An isoleucine on one of the target's strands lies at the center of this site, with an arginine on a neighboring loop and another arginine and a lysine on a nearby helix. The target is a bacterial plasmid stabilization system protein, or possibly one domain of it, and the binder is an 87-residue minibinder. Every structure and binding effect here is a computed prediction, not a measurement.

Target: MVIKYKPKFERELKTIFDFIAKDSLSRAREFRNELIAKIERTAQTPLICRKSINFDDESIRDLIFKSYVIPYAIENGAIYVLGIYKANEWQA

Starting binder: SSEFFKRYEGVNPEDGGEMEKLLEEAFEEFQKALKEGLAEAVKFYYNWVPFMQKVLARSKNRKEKMELALEYDEKMQDKLIELAESQ

The predicted pose of the binder on its target:
């Protein structure tokens, strides 16, 4: 499937990246690279992830990565990556 | 698999030992479903998520318990992705 990253996801990822990078740029790059790779792997079988707990829409799923939640929508043969947040800071 | 969720429906989320046993046994049951195939494993995983949300809703300290539950959630997702790629 085609993957499209929404601006909200890019802003939220940058915030997380910058936070990690204060300790280690190498770890921040690894986090981002591993996350993107997992999103790309998920796009091959997008329905195996659970329904999003924050969206009442069966087409919206949650990918879990290192205790972060990444909601994505499946629509028109594409995956839209909507955001990224940590569960302990999660708000409906 | 419905017998598993019935067995643990009364679990005390404030009891770390009960929660650890629930999570470990859930993963074991998930692994049995994996051996049966991707469809059975996905079915278990889909039922596991809302079950855990109900358990966590009864907890006074959801933050730490949510993080622990998400670790197991991720482990199950990783196995599902891995199995799907091998097919």
């Amino acid at each position: 499937m085609v993957i499209k990253y929404k601006p909200k996801f890019e802003r939220e990822l940058k915030t997380i990246f910058d936070f990690i990078a204060k300790d280690s740029l190498s770890r921040a790059r690894e986090f981002r690279n591993e996350l993107i790779a997992k999103i790309e792997r998920t796009a091959q079988t997008p329905l195996i992830c659970r329904k999003s707990i924050n969206f009442d829409d069966e087409s919206i799923r949650d990918l879990i990565f290192k205790s972060y939640v990444i909601p994505y929508a499946i629509e028109n043969g594409a995956i839209y990556v909507l955001g990224i947040y940590k569960a302990n800071e999660w708000q409906a | 698999s419905s017998e598993f969720f019935k067995r643990y429906e009364g679990v005390n989320p404030e009891d770390g030992g009960e929660m650890e046993k629930l999570l470990e046994e859930a993963f074991e049951e998930f692994q049995k479903a994996l051996k049966e195939g991707l469809a059975e494993a996905v079915k278990f995983y889909y039922n596991w998520v809302p079950f855990m949300q109900k358990v966590l809703a009864r907890s006074k300290n959801r933050k730490e318990k949510m993080e622990l539950a998400l670790e197991y959630d991720e482990k199950m997702q990783d196995k599902l992705i891995e199995l799907a790629e091998s097919q």

That isoleucine is I64, and the binder's fourth helix lays L70, D73, E74 and Q77 against it. Binder D73 forms a salt bridge with target R50, E74 and D78 with K38, and E85 with R41. From the third helix, Y45 and Y46 meet the target's L47–R50 loop. Each mutant is built on the best design so far, called the parent. Changes are always in the binder, and the residues they contact are the target's.

Y46F+Q77E makes predicted binding much weaker. In the parent, Y46 hydrogen-bonds to R61 and the L47 backbone, and Q77 to the backbone of D62 and I64. Phenylalanine lacks the hydroxyl, and glutamate cannot donate a hydrogen bond as glutamine does. Either could matter, but the mutant has no reliable pose to check.

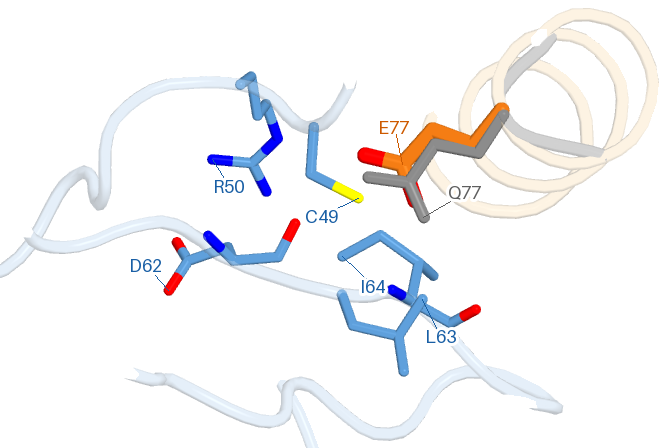
Q77E laid onto the parent's pose near target D62, L63 and I64, with the old side chain gray, the new one orange and target residues blue. Each close-up shows one of several predicted models, with close polar atoms joined by dashes; some don't hold up in repeat predictions, and the text doesn't count them.

With L70F+D73K, predicted binding is weaker. F70 extends to E89 and W90, and K73 pairs with D62, but the R50 salt bridge is gone, as is the bond from binder Y46 to R61. Putting a positive charge where an acid served R50 probably costs more than the new contacts return.

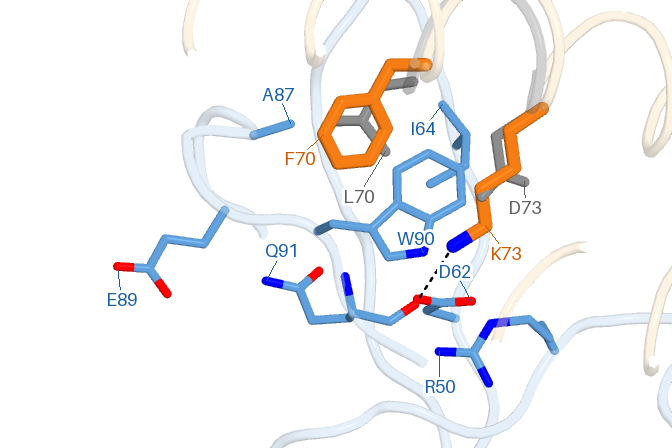
L70F and D73K with target R50, D62, I64 and W90.

E67T+E74V gives far weaker predicted binding. Position 67 only grazes the target either way. E74, however, pairs with K38, rests against I64 and F65, and hydrogen-bonds to the K66 backbone. Short, nonpolar valine keeps just the I64 contact, making it the likelier culprit.

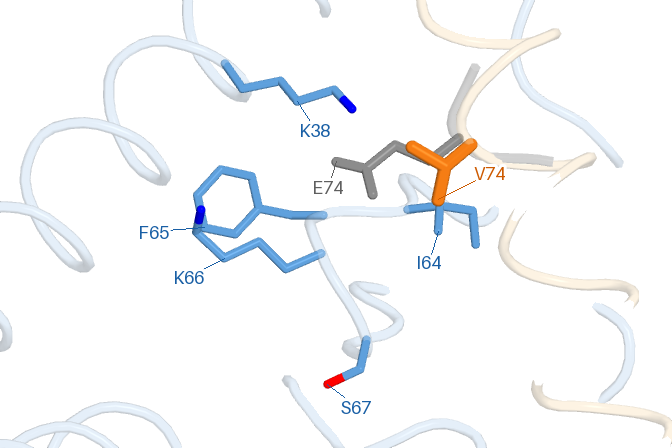
E74V beside target K38, I64, F65 and K66.

Predicted binding weakens with Y46K+E82S. Position 82 remains at the fringe of R41, while K46 gives up the tyrosine's hydrogen bonds and finds no lasting partner. A flexible, positive side chain seems a poor match for a spot near R50 and R61.

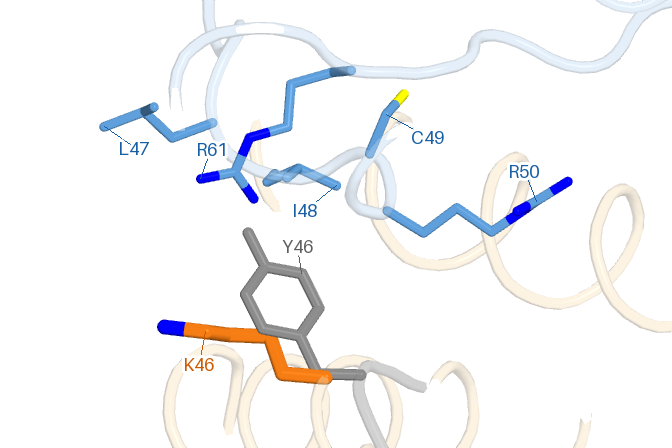
Y46K near target L47, R50 and R61.

For E74I+L80Y, predicted binding is much weaker. Isoleucine cannot make the glutamate's polar bonds, and tyrosine adds bulk where L80 sits against I48. The model finds no dependable pose, so both explanations are guesses from chemistry.

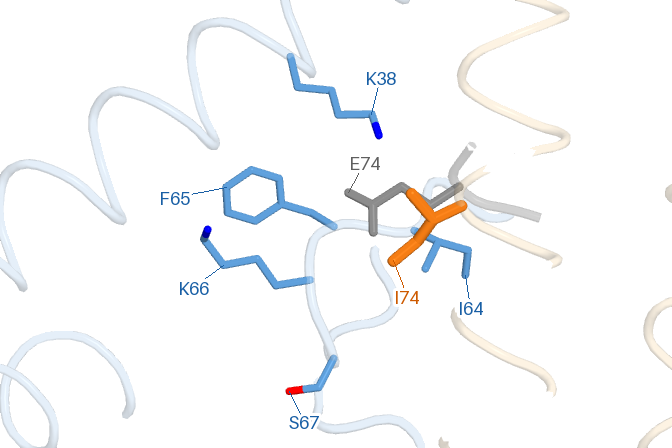
E74I near target K38, I64 and K66.

Y46Q+E74V also comes out far weaker in predicted binding. Q46 loses R61 but still bonds to the loop backbone, at L47 and C49. V74 again retains only I64, which adds to the suspicion that the glutamate's polar contacts matter.

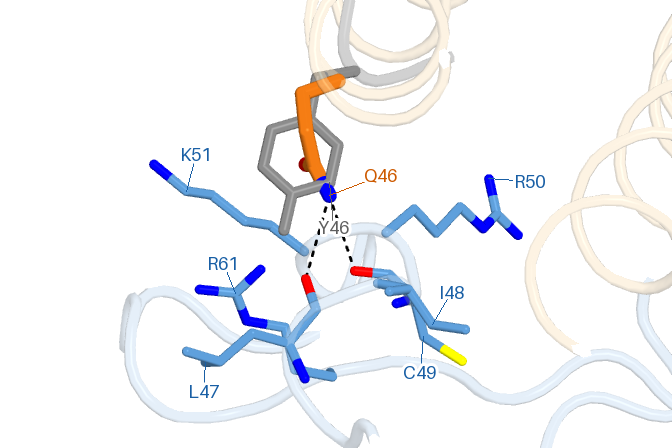
Y46Q with target L47, C49 and R61.

Q77F+E85R leaves predicted binding much weaker. No trustworthy pose emerges, though the chemistry suggests two problems. A phenyl ring cannot replace the backbone hydrogen bonds of Q77, and R85 brings a like charge to R41, where the parent has a salt bridge.

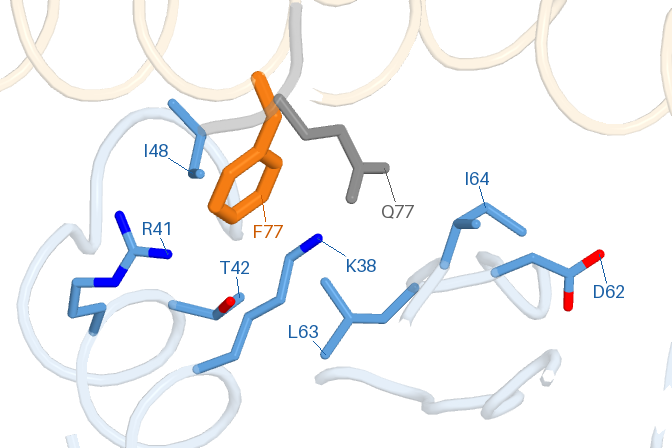
Q77F among target I48, D62, L63 and I64.

The chemically milder Q77N+E85Q is likewise predicted to bind far more weakly. Asparagine keeps the amide but is one carbon shorter, perhaps too short to reach the strand, and Q85 removes the charge facing R41. With the pose again uncertain, I can't divide the blame.

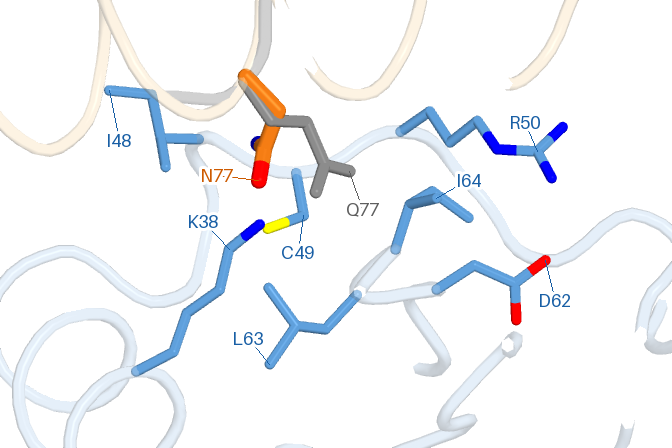
Q77N near target C49, D62, L63 and I64.

M66L+I81F makes predicted binding stronger. L66 keeps A87 and lets go of W90. Where I81 touches R41 and I48, F81 also reaches T42, C49 and L63, apparently filling a largely nonpolar hollow between the target's helix, loop and strand. The ring is the more plausible source of the gain, though it is not tested alone. This mutant becomes the parent.

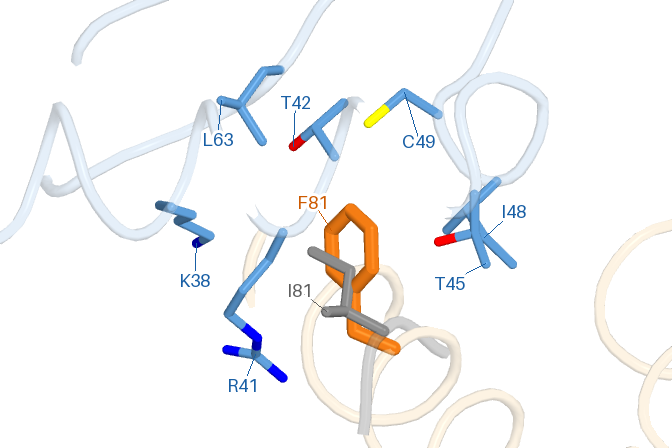
I81F among target R41, T42, I48, C49 and L63.

Predicted binding is weaker after F81W+E82D. The tryptophan picks up K38 and T45 but loses C49, and D82 gains a salt bridge to R41. These contacts don't readily explain the drop, although the larger ring may sit less comfortably in the hollow.

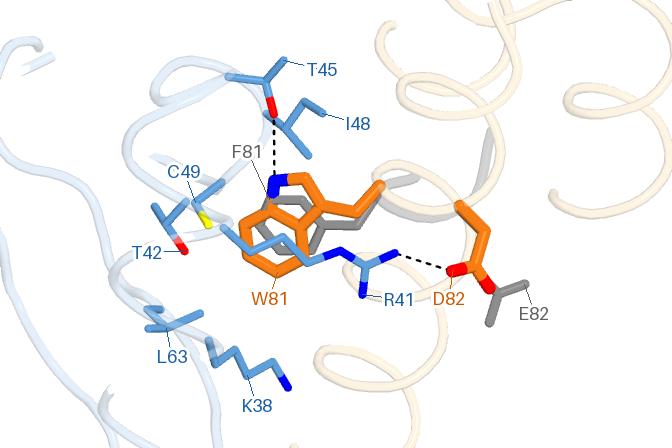
F81W and E82D with target K38, R41, T45 and C49.

With D73E+E82S, predicted binding becomes much stronger. E73 has the same partners as the aspartate, R50 and I64, while S82 turns a glancing contact with R41 into a hydrogen bond. Elsewhere, binder Y45 gains a bond to the R50 backbone, Q53 meets W90 and L70 meets S67. The longer acid may let the helices settle better while holding its salt bridge, but the serine could contribute too. The parent now carries both changes, along with L66 and F81.

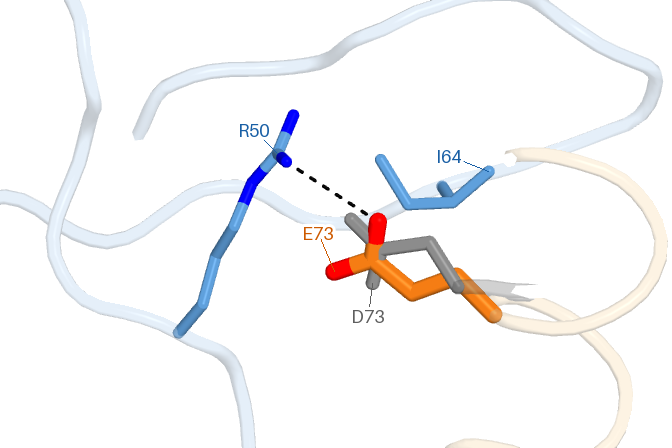
D73E beside target R50 and I64.

E73T+F81N is far weaker in predicted binding. T73 loses R50 and only brushes I64, and N81 trades the ring's broad packing for a hydrogen bond to T45. Binder Y45 also comes off R50. Small polar residues seem unable to supply the charge or bulk these positions use.

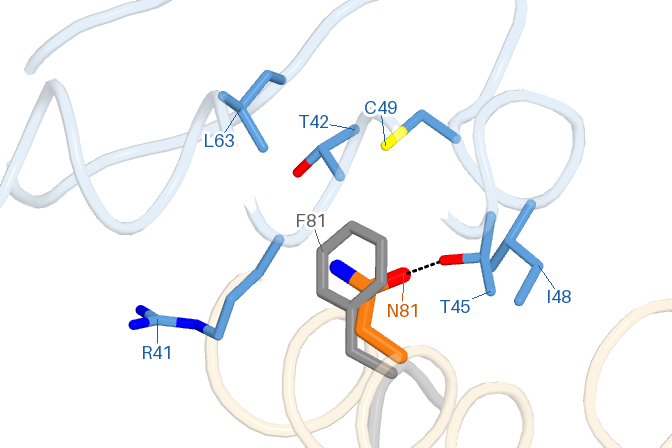
F81N near target T42, T45, I48 and L63.

E67G+E74Q weakens predicted binding. Q74 keeps F65 and the K66 backbone bond but loses I64 and the K38 salt bridge, suggesting that a similar shape without the charge is not enough. G67 gives up little contact, though glycine may also loosen the helix.

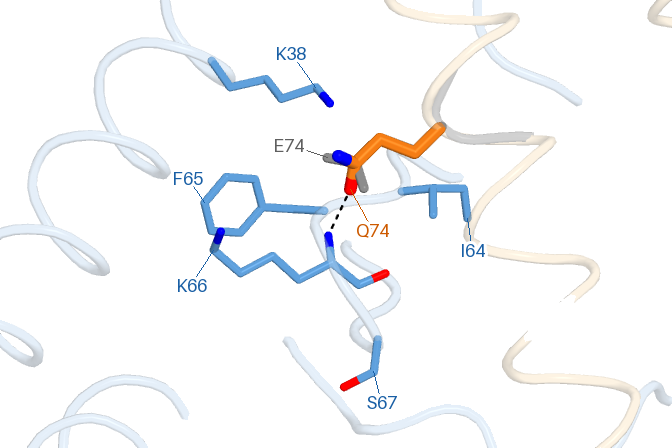
E74Q with target K38, I64, F65 and K66.

For Y45L+E74Q, predicted binding is much weaker. Y45 lies against C49 and R50 and bonds to the R50 backbone, whereas leucine merely skims I48. Q74 now holds only the K66 backbone. The drop is larger than in the previous Q74 mutant, which hints that the tyrosine matters in its own right.

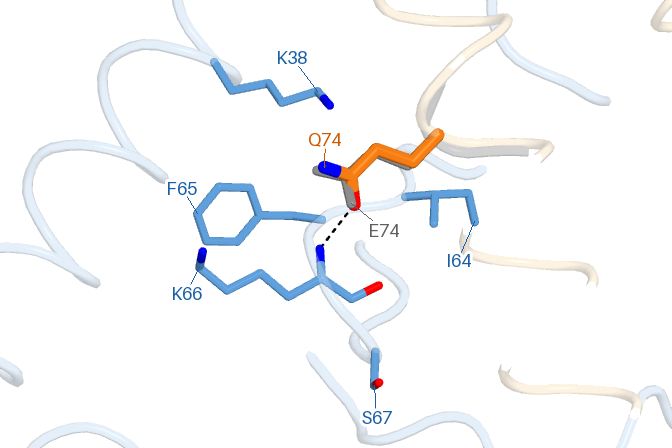
E74Q alongside target K38, F65 and K66.

L66M+E67D leaves predicted binding essentially unchanged, and the parent stays. Methionine touches A87 just as leucine does, and either acid at 67 remains peripheral. This supports the idea that F81 drove the earlier gain from M66L+I81F.

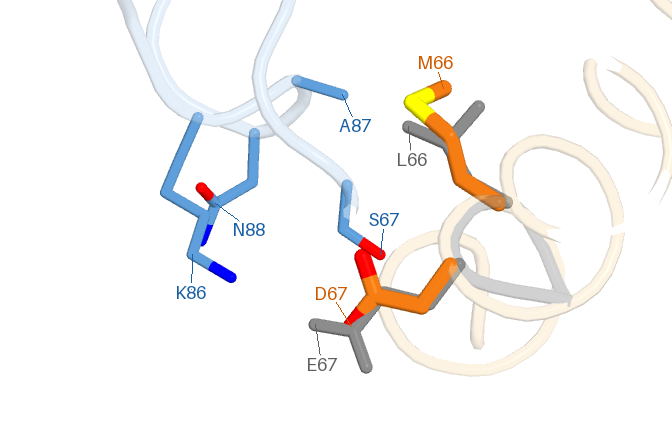
L66M and E67D near target S67, K86 and A87.

Predicted binding is about the same with Y46H+R62K, so neither change is kept. H46 replaces the bonds to L47 and R61 with one to the I48 backbone, and position 62 has little contact to lose. A polar ring that still bonds to the loop appears sufficient, even without R61.

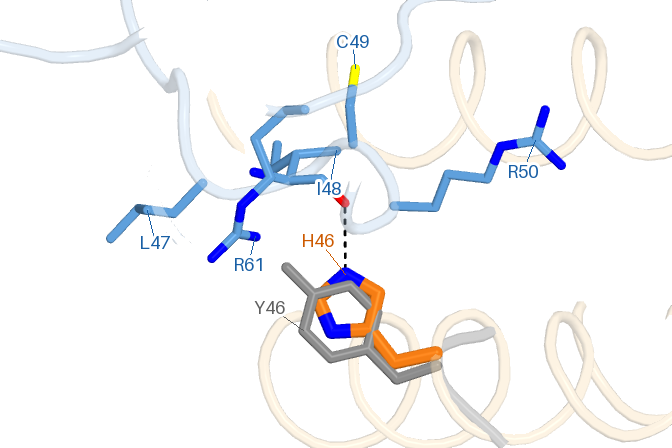
Y46H with target L47, I48 and R61.

L70I+E74M makes predicted binding far weaker. I70 stays on I64 and swaps S67 for A87. M74 is long enough to touch I64 and K66, but makes neither the K38 salt bridge nor the backbone hydrogen bond. As with valine, nonpolar contact seems no substitute.

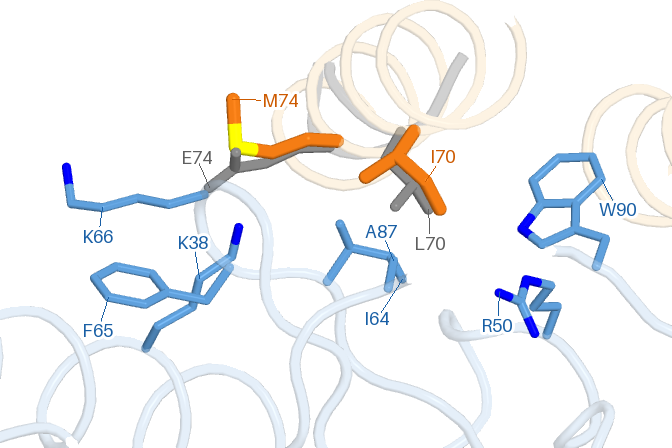
E74M and L70I with target K38, I64, K66 and A87.

Predicted binding is much weaker for E73D+F81I, which restores two starting residues. D73 still pairs with R50, but I81 touches only R41, and the bond from binder Y45 to the R50 backbone disappears. L66 and S82 are still present, so the parent's advantage appears to depend on E73, F81 or both.

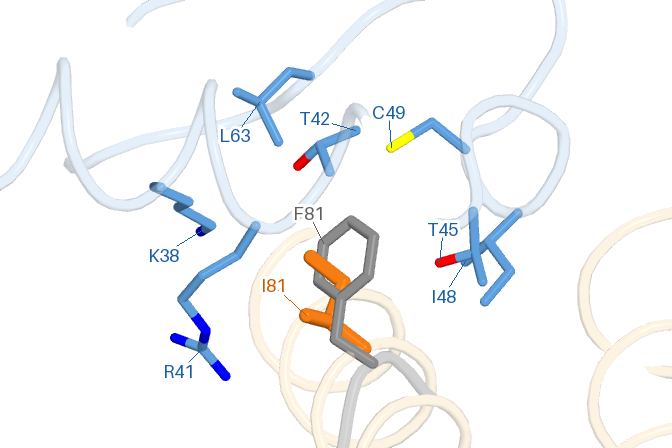
F81I near target R41, T42, I48 and L63.

The best design is therefore the start with M66L+D73E+I81F+E82S. Its predicted binding is much stronger than the starting binder's, and its interface is modelled with confidence.

Final binder: SSEFFKRYEGVNPEDGGEMEKLLEEAFEEFQKALKEGLAEAVKFYYNWVPFMQKVLARSKNRKEKLELALEYEEKMQDKLFSLAESQ

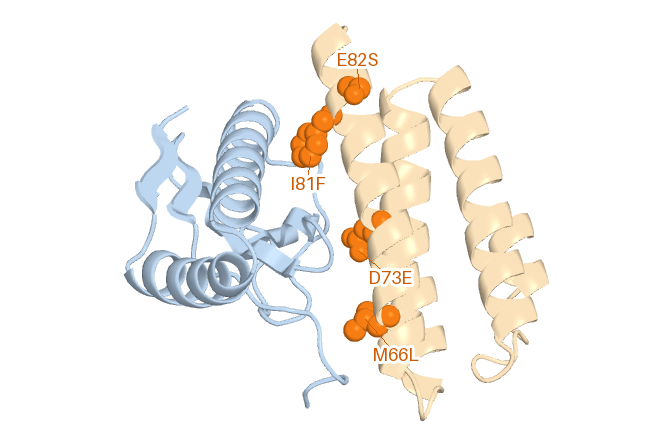
The final complex, with the target pale blue, the binder pale orange and the side chains that differ from the start as orange spheres.

For this target, the predictions favor a helix that brings acids to the basic residues and packs closely between them. That means glutamate at binder 73 for target R50, glutamate at 74 for K38 and the K66 backbone, and glutamine at 77 for the D62 and I64 backbone. At 81 they favor phenylalanine in the hollow around T42, I48, C49 and L63. The best design also keeps L70 on I64, L80 on I48, D78 on K38, and S82 and E85 on R41, with less evidence for each individually.

On the third helix, the predictions favor tyrosine at 45 and a hydrogen-bonding ring, tyrosine or histidine, at 46. Positions 62, 66 and 67 appear to tolerate conservative changes. They disfavor removing the charge at 73 or 74, replacing Q77, putting a smaller residue or tryptophan at 81, and pointing positive side chains at the target's arginines. Because every mutant carries two changes, these preferences are inferences, best supported where a pattern repeats, as it does at 74.